# Interface mutations in a helical binder of methionine aminopeptidase

An aspartate in a surface loop distinguishes this site on the methionine aminopeptidase from Erysipelotrichaceae, for both helices of the starting 82-residue minibinder meet it. Around it lie proline-rich loops and a stretch of strand. All structures and effects on binding described here are inferred by computation, and none has been measured.

Target sequence: MITTKSPREIEYMREAGRIVGLAHAAAASFIKPGVTTKEVNAVCEEVILKHGAAPSFKGLYDFPAATCISVNSTLVHGIPDDTILKEGDIISVDIGACYHGYHGDSAWTYAVGSIDDEAQKLMDVTKASLFEGLKYAKAGNHLTDISHAIGEYVYQHGYSIPQDYAGHGIGTEVHEDPIVPNFGPSGHGILLKEGMTIAVEPMVHAGRPQTKVLPDGTVLTKDGSLAAHYEHTVVILKDGYEILTTTSEKEEQINNG

Starting binder sequence: RERFFKFFFKFQLERFKRIMEQVFEMFGDDDDDDFDFDDLFNFDDHDFDNYEDFQKWFEEVFDEAQEELYRRFERFEEKRRR

Here is the predicted structure of the unmutated complex.
């Protein structure tokens, strides 16, 4: 069952999303060569708690931290630890906040100092693919209209998509129906309805799409190639979408066409 | 730091299974065979001695699911061109 959210529920999700956005802003300012992934996590967690929310991922199936931090060839679910960030690294920070029982979820990939053109291109394409997909995030479109736009953009640039990970519905649970694939033909899946809330999250490999899971649940690209991850939580509107996982000034994208 | 997080692995496997099931439904057509997800994703039917045995099994599950997905995707692309 796919739920739509009332205006009050959406307001809680806006606040959860805003808090996630504030945590990302703090992470972006803090990330530099020499800091540890544990320190980045602590910065994010402090913001979440300071604003009256709970970190969505902490304790979720025994996950030990407030954020997932994935460095270079780590795709997702990296555990913050004593790893020291170095000039040239890219890191994905995935942050969830729960506010009054409602979740916001957003991931972003950051450069650590100066990075190679290849790493920058991967990040640019992955980020752009998110917004290519969101062009179709409106009531009356099919779910896979989003999926197709993401996938075609990524493949057009010569990158690959791990098919064992996907976006999802979100609300009172971090992971709700529907599954939101990052690839596939358009015109399939459910019709999007006004008030649906989903996390759209392209995950892209510079090399081949296969993954490898480490004993602690950390997911790597199998071939060691770089990976990037960008995610927003959005609410579907009659004629577009609203990004919930943002600060209020620059990230709202409402399609009036 | 190396740890065997059984609950986290079961969560990841269940999500992987759900993703593949929904994706196969989306890409399904009259030519699709009856792919047995329950047989493939039988984590509870195994008594793994260690993480290495689990990891090997998981990679086989992933590879088989990916292979079937690619076959279905190619059939969709072929029909789309026609």
């Amino acid at each position: 069952m796919i739920t739509t959210k009332s205006p009050r529920e959406i307001e809680y999700m806006r606040e959860a999303g805003r808090i996630v956005g504030l945590a990302h802003a703090a992470a972006a300012s803090f990330i530099k060569p020499g800091v540890t992934t544990k320190e980045v996590n602590a910065v994010c967690e402090e913001v979440i708690l300071k604003h009256g929310a709970a970190p969505s991922f902490k304790g979720l199936y025994d996950f030990p931290a407030a954020t997932c931090i994935s460095v270079n060839s780590t795709l997702v679910h990296g555990i913050p630890d004593d790893t020291i960030l170095k000039e040239g690294d890219i890191i994905s920070v995935d942050i969830g906040a729960c506010y009054h029982g409602y979740h916001g979820d957003s991931a972003w990939t950051y450069a650590v100092g100066s990075i190679d053109d290849e790493a920058q291109k991967l990040m640019d394409v992955t980020k752009a693919s998110l917004f290519e997909g969101l062009k179709y995030a409106k009531a009356g479109n099919h779910l896979t209209d989003i999926s197709h736009a993401i996938g075609e953009y990524v493949y057009q640039h010569g990158y690959s998509i791990p098919q064992d990970y996907a976006g999802h519905g979100i609300g009172t649970e971090v992971h709700e129906d529907p599954i939101v694939p990052n690839f596939g033909p358009s015109g399939h899946g459910i019709l999007l309805k006004e008030g649906m809330t989903i996390a759209v999250e392209p995950m892209v490999h510079a090399g081949r799409p296969q993954t490898k899971v480490l004993p602690d649940g950390t997911v790597l690209t199998k071939d060691g190639s770089l990976a990037a991850h960008y995610e927003h939580t959005v609410v579907i509107l009659k004629d577009g979408y609203e990004i919930l996982t943002t600060t209020s000034e620059k990230e709202e994208q409402i399609n009036n066409g | 730091r190396e740890r065997f997080f059984k609950f986290f692995f079961k969560f990841q496997l269940e999500r992987f299974k759900r993703i593949m099931e929904q994706v196969f439904e989306m890409f399904g057509d009259d030519d699709d065979d009856d792919f047995d997800f329950d047989d493939l994703f039988n984590f509870d039917d195994h008594d793994f001695d260690n993480y290495e045995d689990f990891q090997k099994w998981f990679e086989e599950v992933f590879d088989e699911a990916q292979e079937e997905l690619y076959r279905r995707f190619e059939r969709f692309e072929e029909k789309r061109r026609r």

Each step mutates the best design so far and is judged against it. Mutated residues always belong to the binder.

## Gln22 to Val and Phe27 to Tyr

Gln22 hydrogen-bonds to the backbone of target Ile179, and Phe27 rests on target Gly184 and Pro185. It would seem that the two mutations leave predicted affinity higher, and both are carried forward. Tyr27 keeps the same partners and Val22 only grazes the target, while binder Met26 gains target Pro185. Neighbouring residues may settle more favourably, but neither mutation can be credited alone.

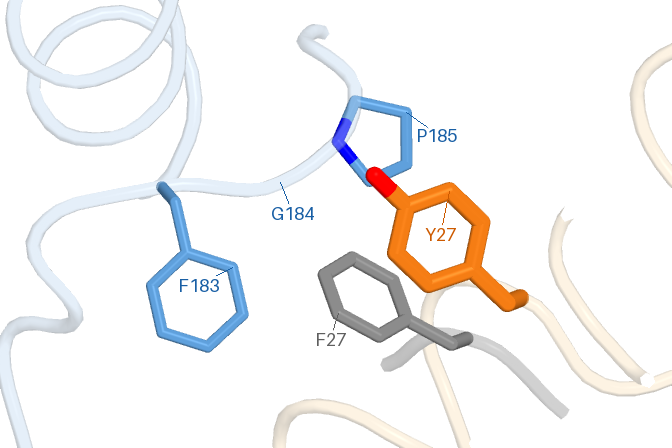
Phe27 to Tyr beside target Phe183, Gly184 and Pro185, with the old side chain gray, the new one orange and the target's residues blue. Each close-up shows one of several predicted models, with close polar atoms joined by dashes; the discussion ignores those that don't recur across predictions.

## Phe8 to Asn and Arg18 to Tyr

Phe8 lies against target His77 and Gly217, and Arg18 forms a salt bridge with target Asp177. With these mutations in place, the binder is predicted to underperform the best design so far. The pose shifts, Asn8 pairs its backbone with that of target Tyr61, and Tyr18 hydrogen-bonds to Asp177. A neutral hydroxyl may be a poor substitute for the lost charge.

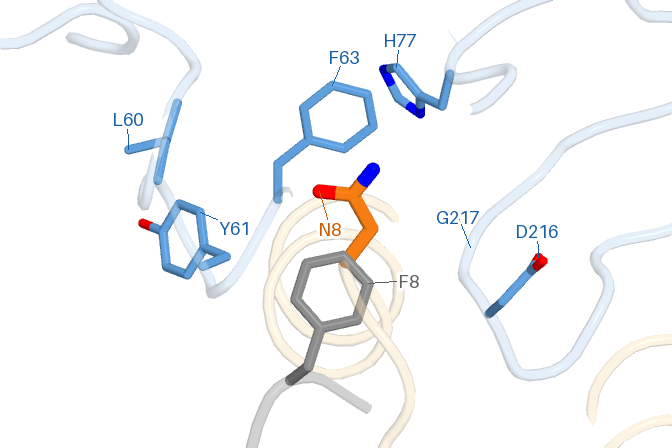
Phe8 to Asn near target Tyr61, His77 and Gly217, with the old binder laid onto the new pose.

## Phe8 to Asn, Ile19 to Glu and Val22 to Tyr

Phe8 touches target His77 and Gly217, Ile19 sits among target Tyr165, Ala166 and Ile179, and Val22 brushes target Ile179 and Pro181. The prediction for this trio: a far worse binder. No reliable pose emerges, so the cause is uncertain, although a carboxylate in the nonpolar surroundings of position 19 would probably be costly.

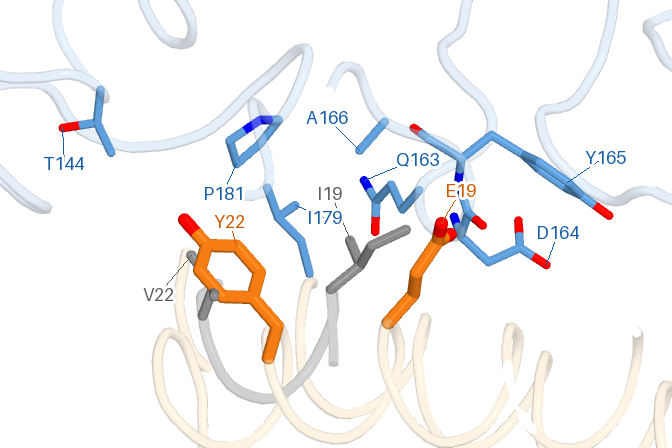
Ile19 to Glu and Val22 to Tyr, with target Tyr165, Ala166, Ile179 and Pro181.

## Met26 to Leu

Met26 contacts target Thr144, Pro181, Pro185 and His188. What leucine does, in essence, is leave modelled binding as it was, so methionine stays. In a shifted pose Leu26 retains these partners except Pro181, suggesting that a similarly sized hydrophobic side chain suffices.

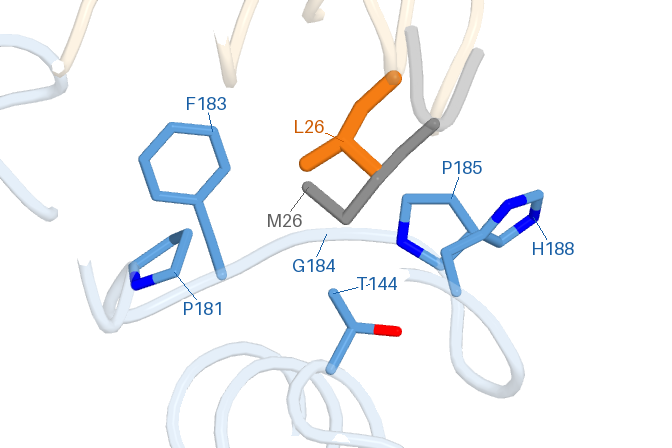
Met26 to Leu among target Thr144, Pro181, Pro185 and His188.

## Phe9 to Asp, Val23 to Glu and Gln66 to Glu

Phe9 covers target Val213 through Pro215, Val23 meets target Pro181 and Phe183, and Gln66 engages target Gln163 and Gln210. The acidic replacements appear to leave computed affinity lower. Asp9 has no stable partner, Glu23 trades Pro181 for Gln163, and Glu66 preserves the existing contacts. Charge at the two hydrophobic positions is the likelier cause.

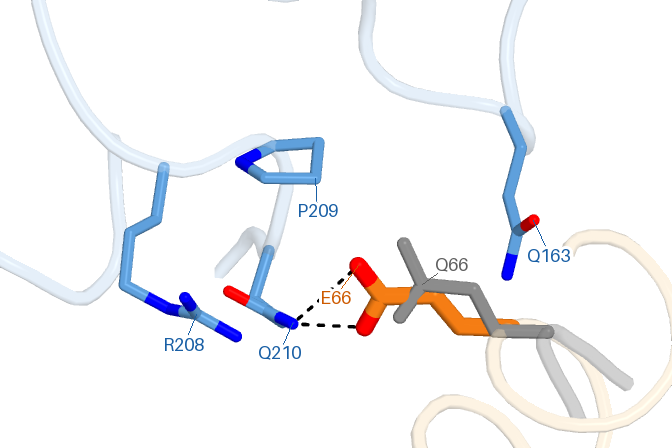
Gln66 to Glu beside target Gln163, Pro209 and Gln210.

## Arg18 to Trp, Val23 to Tyr and Tyr51 to Phe

Arg18 pairs with target Asp177, Val23 touches target Pro181 and Phe183, and Tyr51 hydrogen-bonds to the backbone of target Val213. So mutated, the binder is expected to underperform the best design so far. It repositions, with Trp18 disengaged, Tyr23 touching only Phe183 and Phe51 only target Pro215. Losing the salt bridge and the hydrogen bond plausibly contributes.

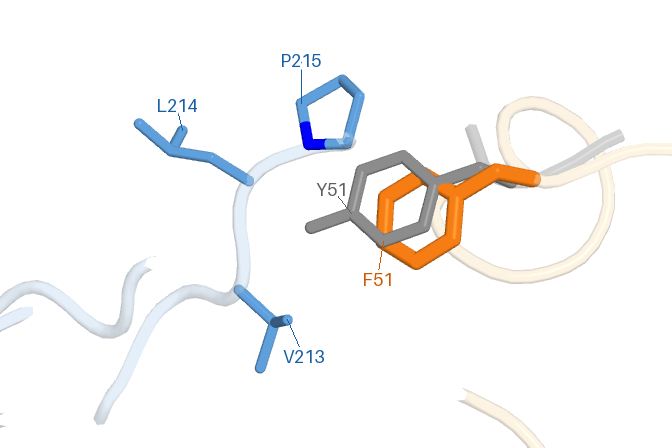
Tyr51 to Phe beside target Val213, Leu214 and Pro215, with the old binder laid onto the new pose.

## Phe11 to Leu, Phe58 to Tyr and Asp63 to Phe

Phe11 leans on target Tyr61, while Phe58 only skims target Asp164 and Thr211, and Asp63 grazes target Gln210. The computed result: no appreciable change in binding, and the set is not adopted. Leu11 still reaches Tyr61, Tyr58 hydrogen-bonds to Asp164, and binder Phe63 finds no lasting contact. The new bond may merely repay the cost of displacing water.

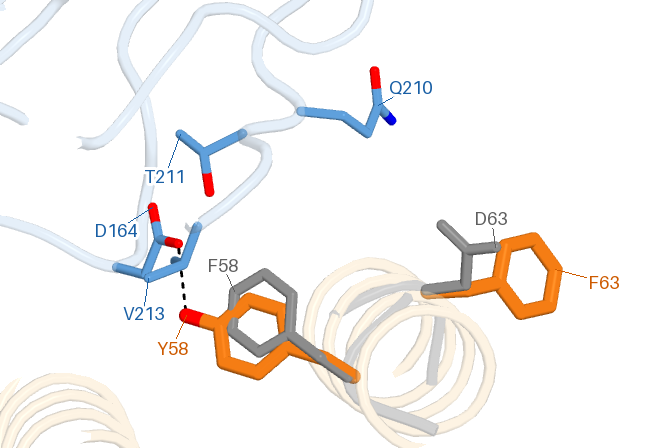
Phe58 to Tyr and Asp63 to Phe, with target Asp164, Gln210 and Thr211.

## Phe16 to Leu, Met26 to Ser and Leu69 to Lys

Phe16 touches target Asp164, Met26 spans target Thr144, Pro181, Pro185 and His188, and Leu69 meets target Gln163 and Phe183. What these mutations do is sharply reduce predicted binding. The pose moves, and although Leu16 keeps Asp164 and Lys69 forms a salt bridge to it, Lys69 leaves Phe183 and Ser26 loses Thr144 and Pro181. The lost hydrophobic packing probably outweighs the new charge pair.

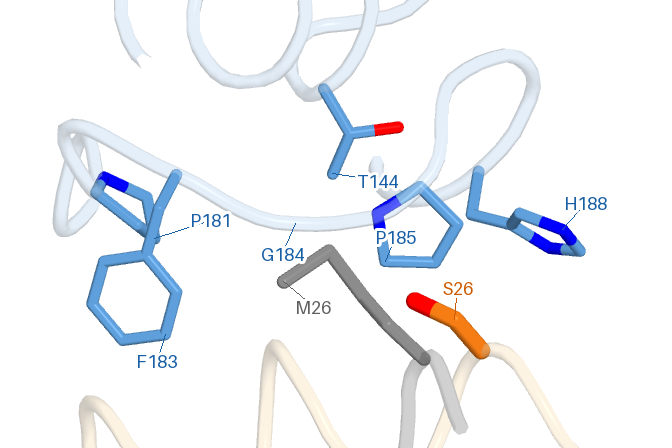
Met26 to Ser among target Thr144, Pro181, Pro185 and His188.

## Phe62 to Lys

Binder Phe62 presses against target Asp164, Pro209 and Gln210. Lysine would seem to leave modelled affinity higher, and it is retained. Lys62 hydrogen-bonds to the backbone and side chain of target Thr211, and binder Gln12 gains a bond to the backbone of target Gly217. This isolated mutation suggests that the polar patch beside Asp164 suits a hydrogen-bond donor better than a nonpolar ring.

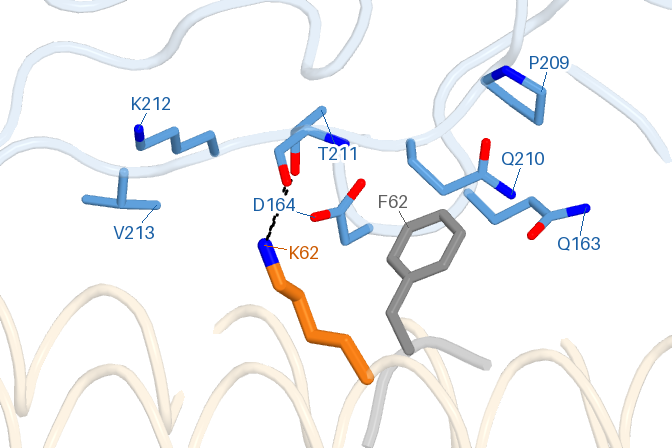
Phe62 to Lys near target Asp164, Gln210 and Thr211.

## Phe4 to Leu, Phe11 to His and Lys62 to Arg

Phe4 has no persistent partner, Phe11 contacts target Tyr61 and His175, and Lys62 bonds to target Thr211. With these mutations in place, the binder falls behind the best design so far in predicted binding. Leu4 brushes target Asp62, His11 loses His175, and Arg62 keeps Thr211 while adding a salt bridge to target Asp164. The contacts at position 62 do not explain the decline, which may instead reflect greater polarity at position 11.

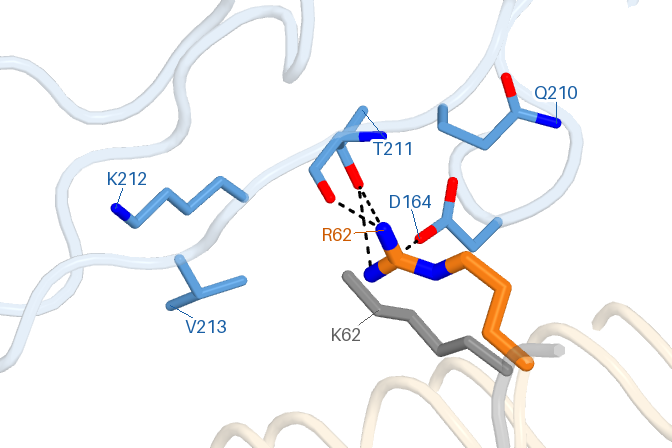
Lys62 to Arg near target Asp164 and Thr211.

## Gln12 to Ile

Gln12 hydrogen-bonds to target Tyr165 and the backbone of target Gly217. The prediction for isoleucine: essentially unchanged binding, so glutamine remains. Ile12 makes only glancing contacts, which implies that those hydrogen bonds bring little net benefit.

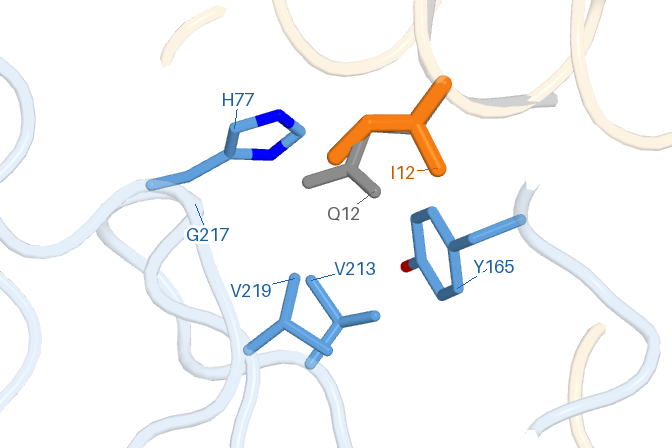
Gln12 to Ile among target His77, Tyr165, Val213 and Gly217.

## Glu59 to Asp, Lys62 to Gln and Gln66 to Tyr

Glu59 forms a salt bridge with target Lys222, Lys62 hydrogen-bonds to target Thr211, and Gln66 to target Gln163 and Gln210. What the combination does is boost predicted binding, and all three mutations are carried forward. Asp59 preserves the salt bridge, and Gln62 bonds to target Asp164 as well as Thr211. Tyr66 lies across target Gln163, Pro209 and Gln210, bonding to Asp164 and to the backbones of Gln163 and Pro209.

This network plausibly underlies the gain, although no mutation is isolated. Contacts also change far away, where binder Lys6 pairs its backbone with target Pro215 and binder Phe7 gains target Asp62 and Phe63.

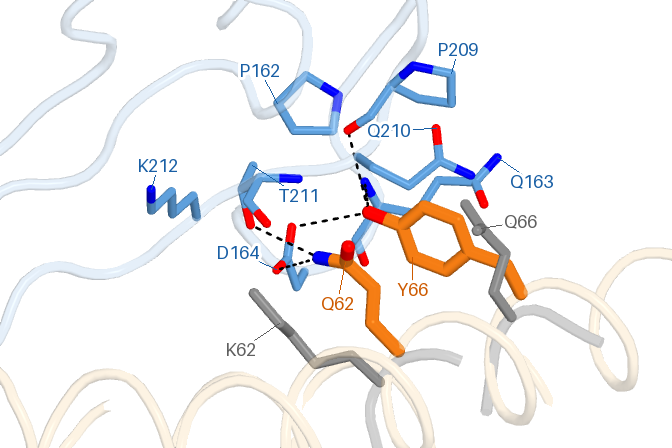
Gln66 to Tyr and Lys62 to Gln, with target Gln163, Asp164, Pro209, Gln210 and Thr211.

## Arg15 to Phe and Tyr51 to Arg

Arg15 hydrogen-bonds to the backbone of target Gly167, while Tyr51 bonds to that of target Val213 and lies along Val213 through Pro215. It would seem that this pair leaves computed affinity lower. Phe15 settles on target Ala166 and Ile179, and Arg51 retains only Pro215. The new packing probably fails to compensate for the lost bonds to the backbone.

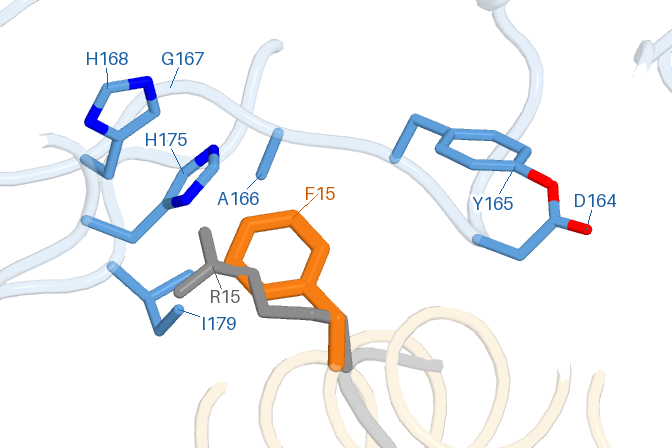
Arg15 to Phe near target Ala166, Gly167 and Ile179.

## Phe7 to Lys, Tyr51 to Phe and Gln62 to Leu

Phe7 nestles among target Asp62, Phe63, Pro64, Ile79 and Asp216. Tyr51 bonds to target Val213, and Gln62 to target Asp164 and Thr211. With all three replaced, the binder is predicted to trail the best design so far. Lys7 touches target Tyr61, while Phe51 and Leu62 keep some packing but lose their hydrogen bonds, a likely source of the decline.

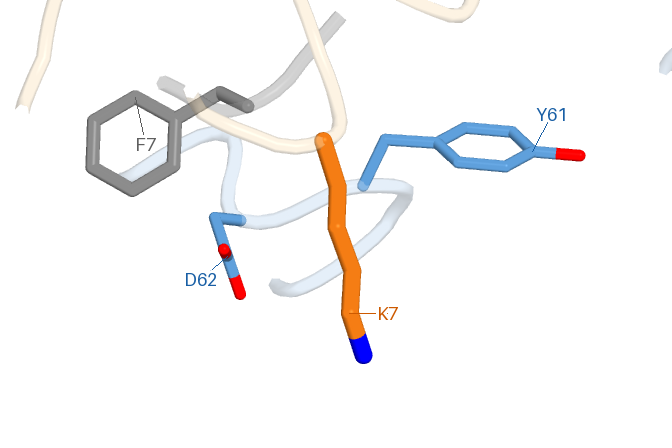
Phe7 to Lys beside target Tyr61 and Asp62, with the old binder laid onto the new pose.

## Phe7 to Trp and Phe11 to Arg

Phe7 occupies the patch around target Phe63, and Phe11 touches target Tyr61 and His175. The modelled outcome: a worse binder. Trp7 makes no sustained contact, and Arg11 hydrogen-bonds to Tyr61 but loses His175. As with histidine earlier, a polar residue at position 11 may be unsuitable.

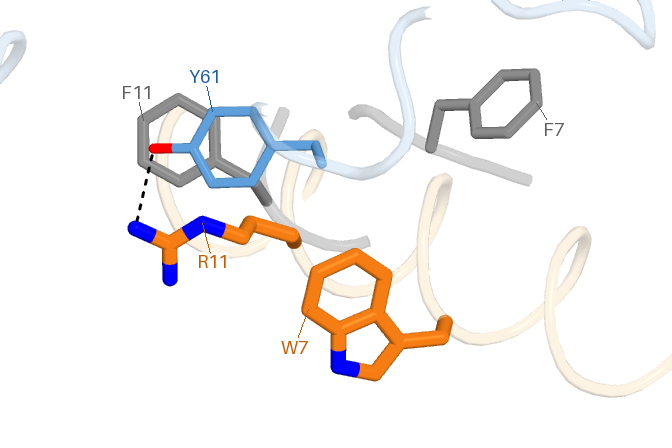
Phe7 to Trp and Phe11 to Arg beside target Tyr61, with the old binder laid onto the new pose.

## Phe7 to Lys and Phe8 to Pro

Phe7 starts in the same patch, and Phe8 contacts target Leu60, Tyr61, Phe63 and His77. What these mutations do is leave predicted binding about where it was, and they are not adopted. Neither new residue holds the target steadily, so the contacts do not explain the result. Both rings may contribute little, which would point to the accompanying mutations in earlier losses involving these positions.

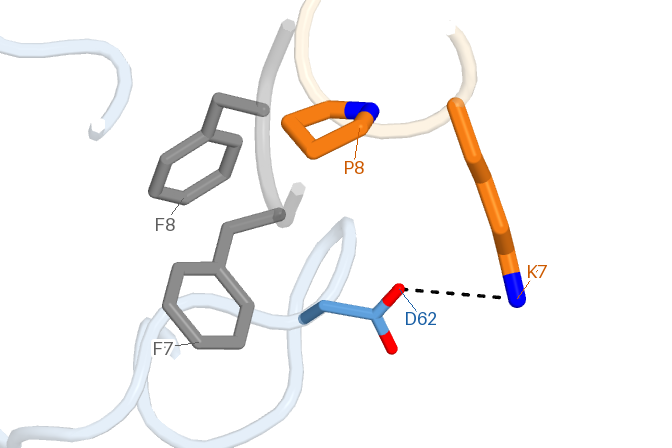
Phe7 to Lys and Phe8 to Pro near target Asp62, with the old binder laid onto the new pose.

## The resulting design and the preferences of the site

The best design overall carries Gln22 to Val, Phe27 to Tyr, Glu59 to Asp, Phe62 to Gln (by way of Lys) and Gln66 to Tyr. It is predicted to bind far better than the starting design.

Final binder sequence: RERFFKFFFKFQLERFKRIMEVVFEMYGDDDDDDFDFDDLFNFDDHDFDNYEDFQKWFDEVQDEAYEELYRRFERFEEKRRR

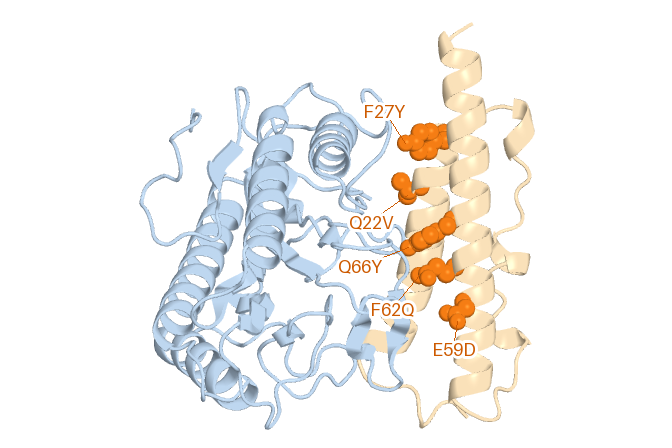
The final complex, with the target pale blue, the binder pale orange and the side chains that differ from the start as orange spheres.

On the binder's second helix, the predictions favor hydrogen bonding to the target's Asp164 and its Pro209 to Val213 segment. The clearest case is position 62, where lysine or glutamine reaches target Thr211. Tyrosines at 51 and 66 combine packing with bonds to the target backbone, and an acid at 59 pairs with target Lys222, though the evidence for these comes from combined mutations.

Elsewhere, the predictions favor nonpolar side chains at binder positions 19, 23, 26 and 69 against the target loop from Ile179 to Pro185, with an aromatic ring at 27. They also favor phenylalanine or leucine at 11, and arginines at 15 and 18 facing target Gly167 and Asp177. Binder positions 7, 8 and 12 appear more tolerant. The changes to avoid, each inferred from grouped mutations, are placing charged or polar residues in the hydrophobic patches, giving up the Arg18 salt bridge, and removing the hydrogen-bonding groups at 51 and 62.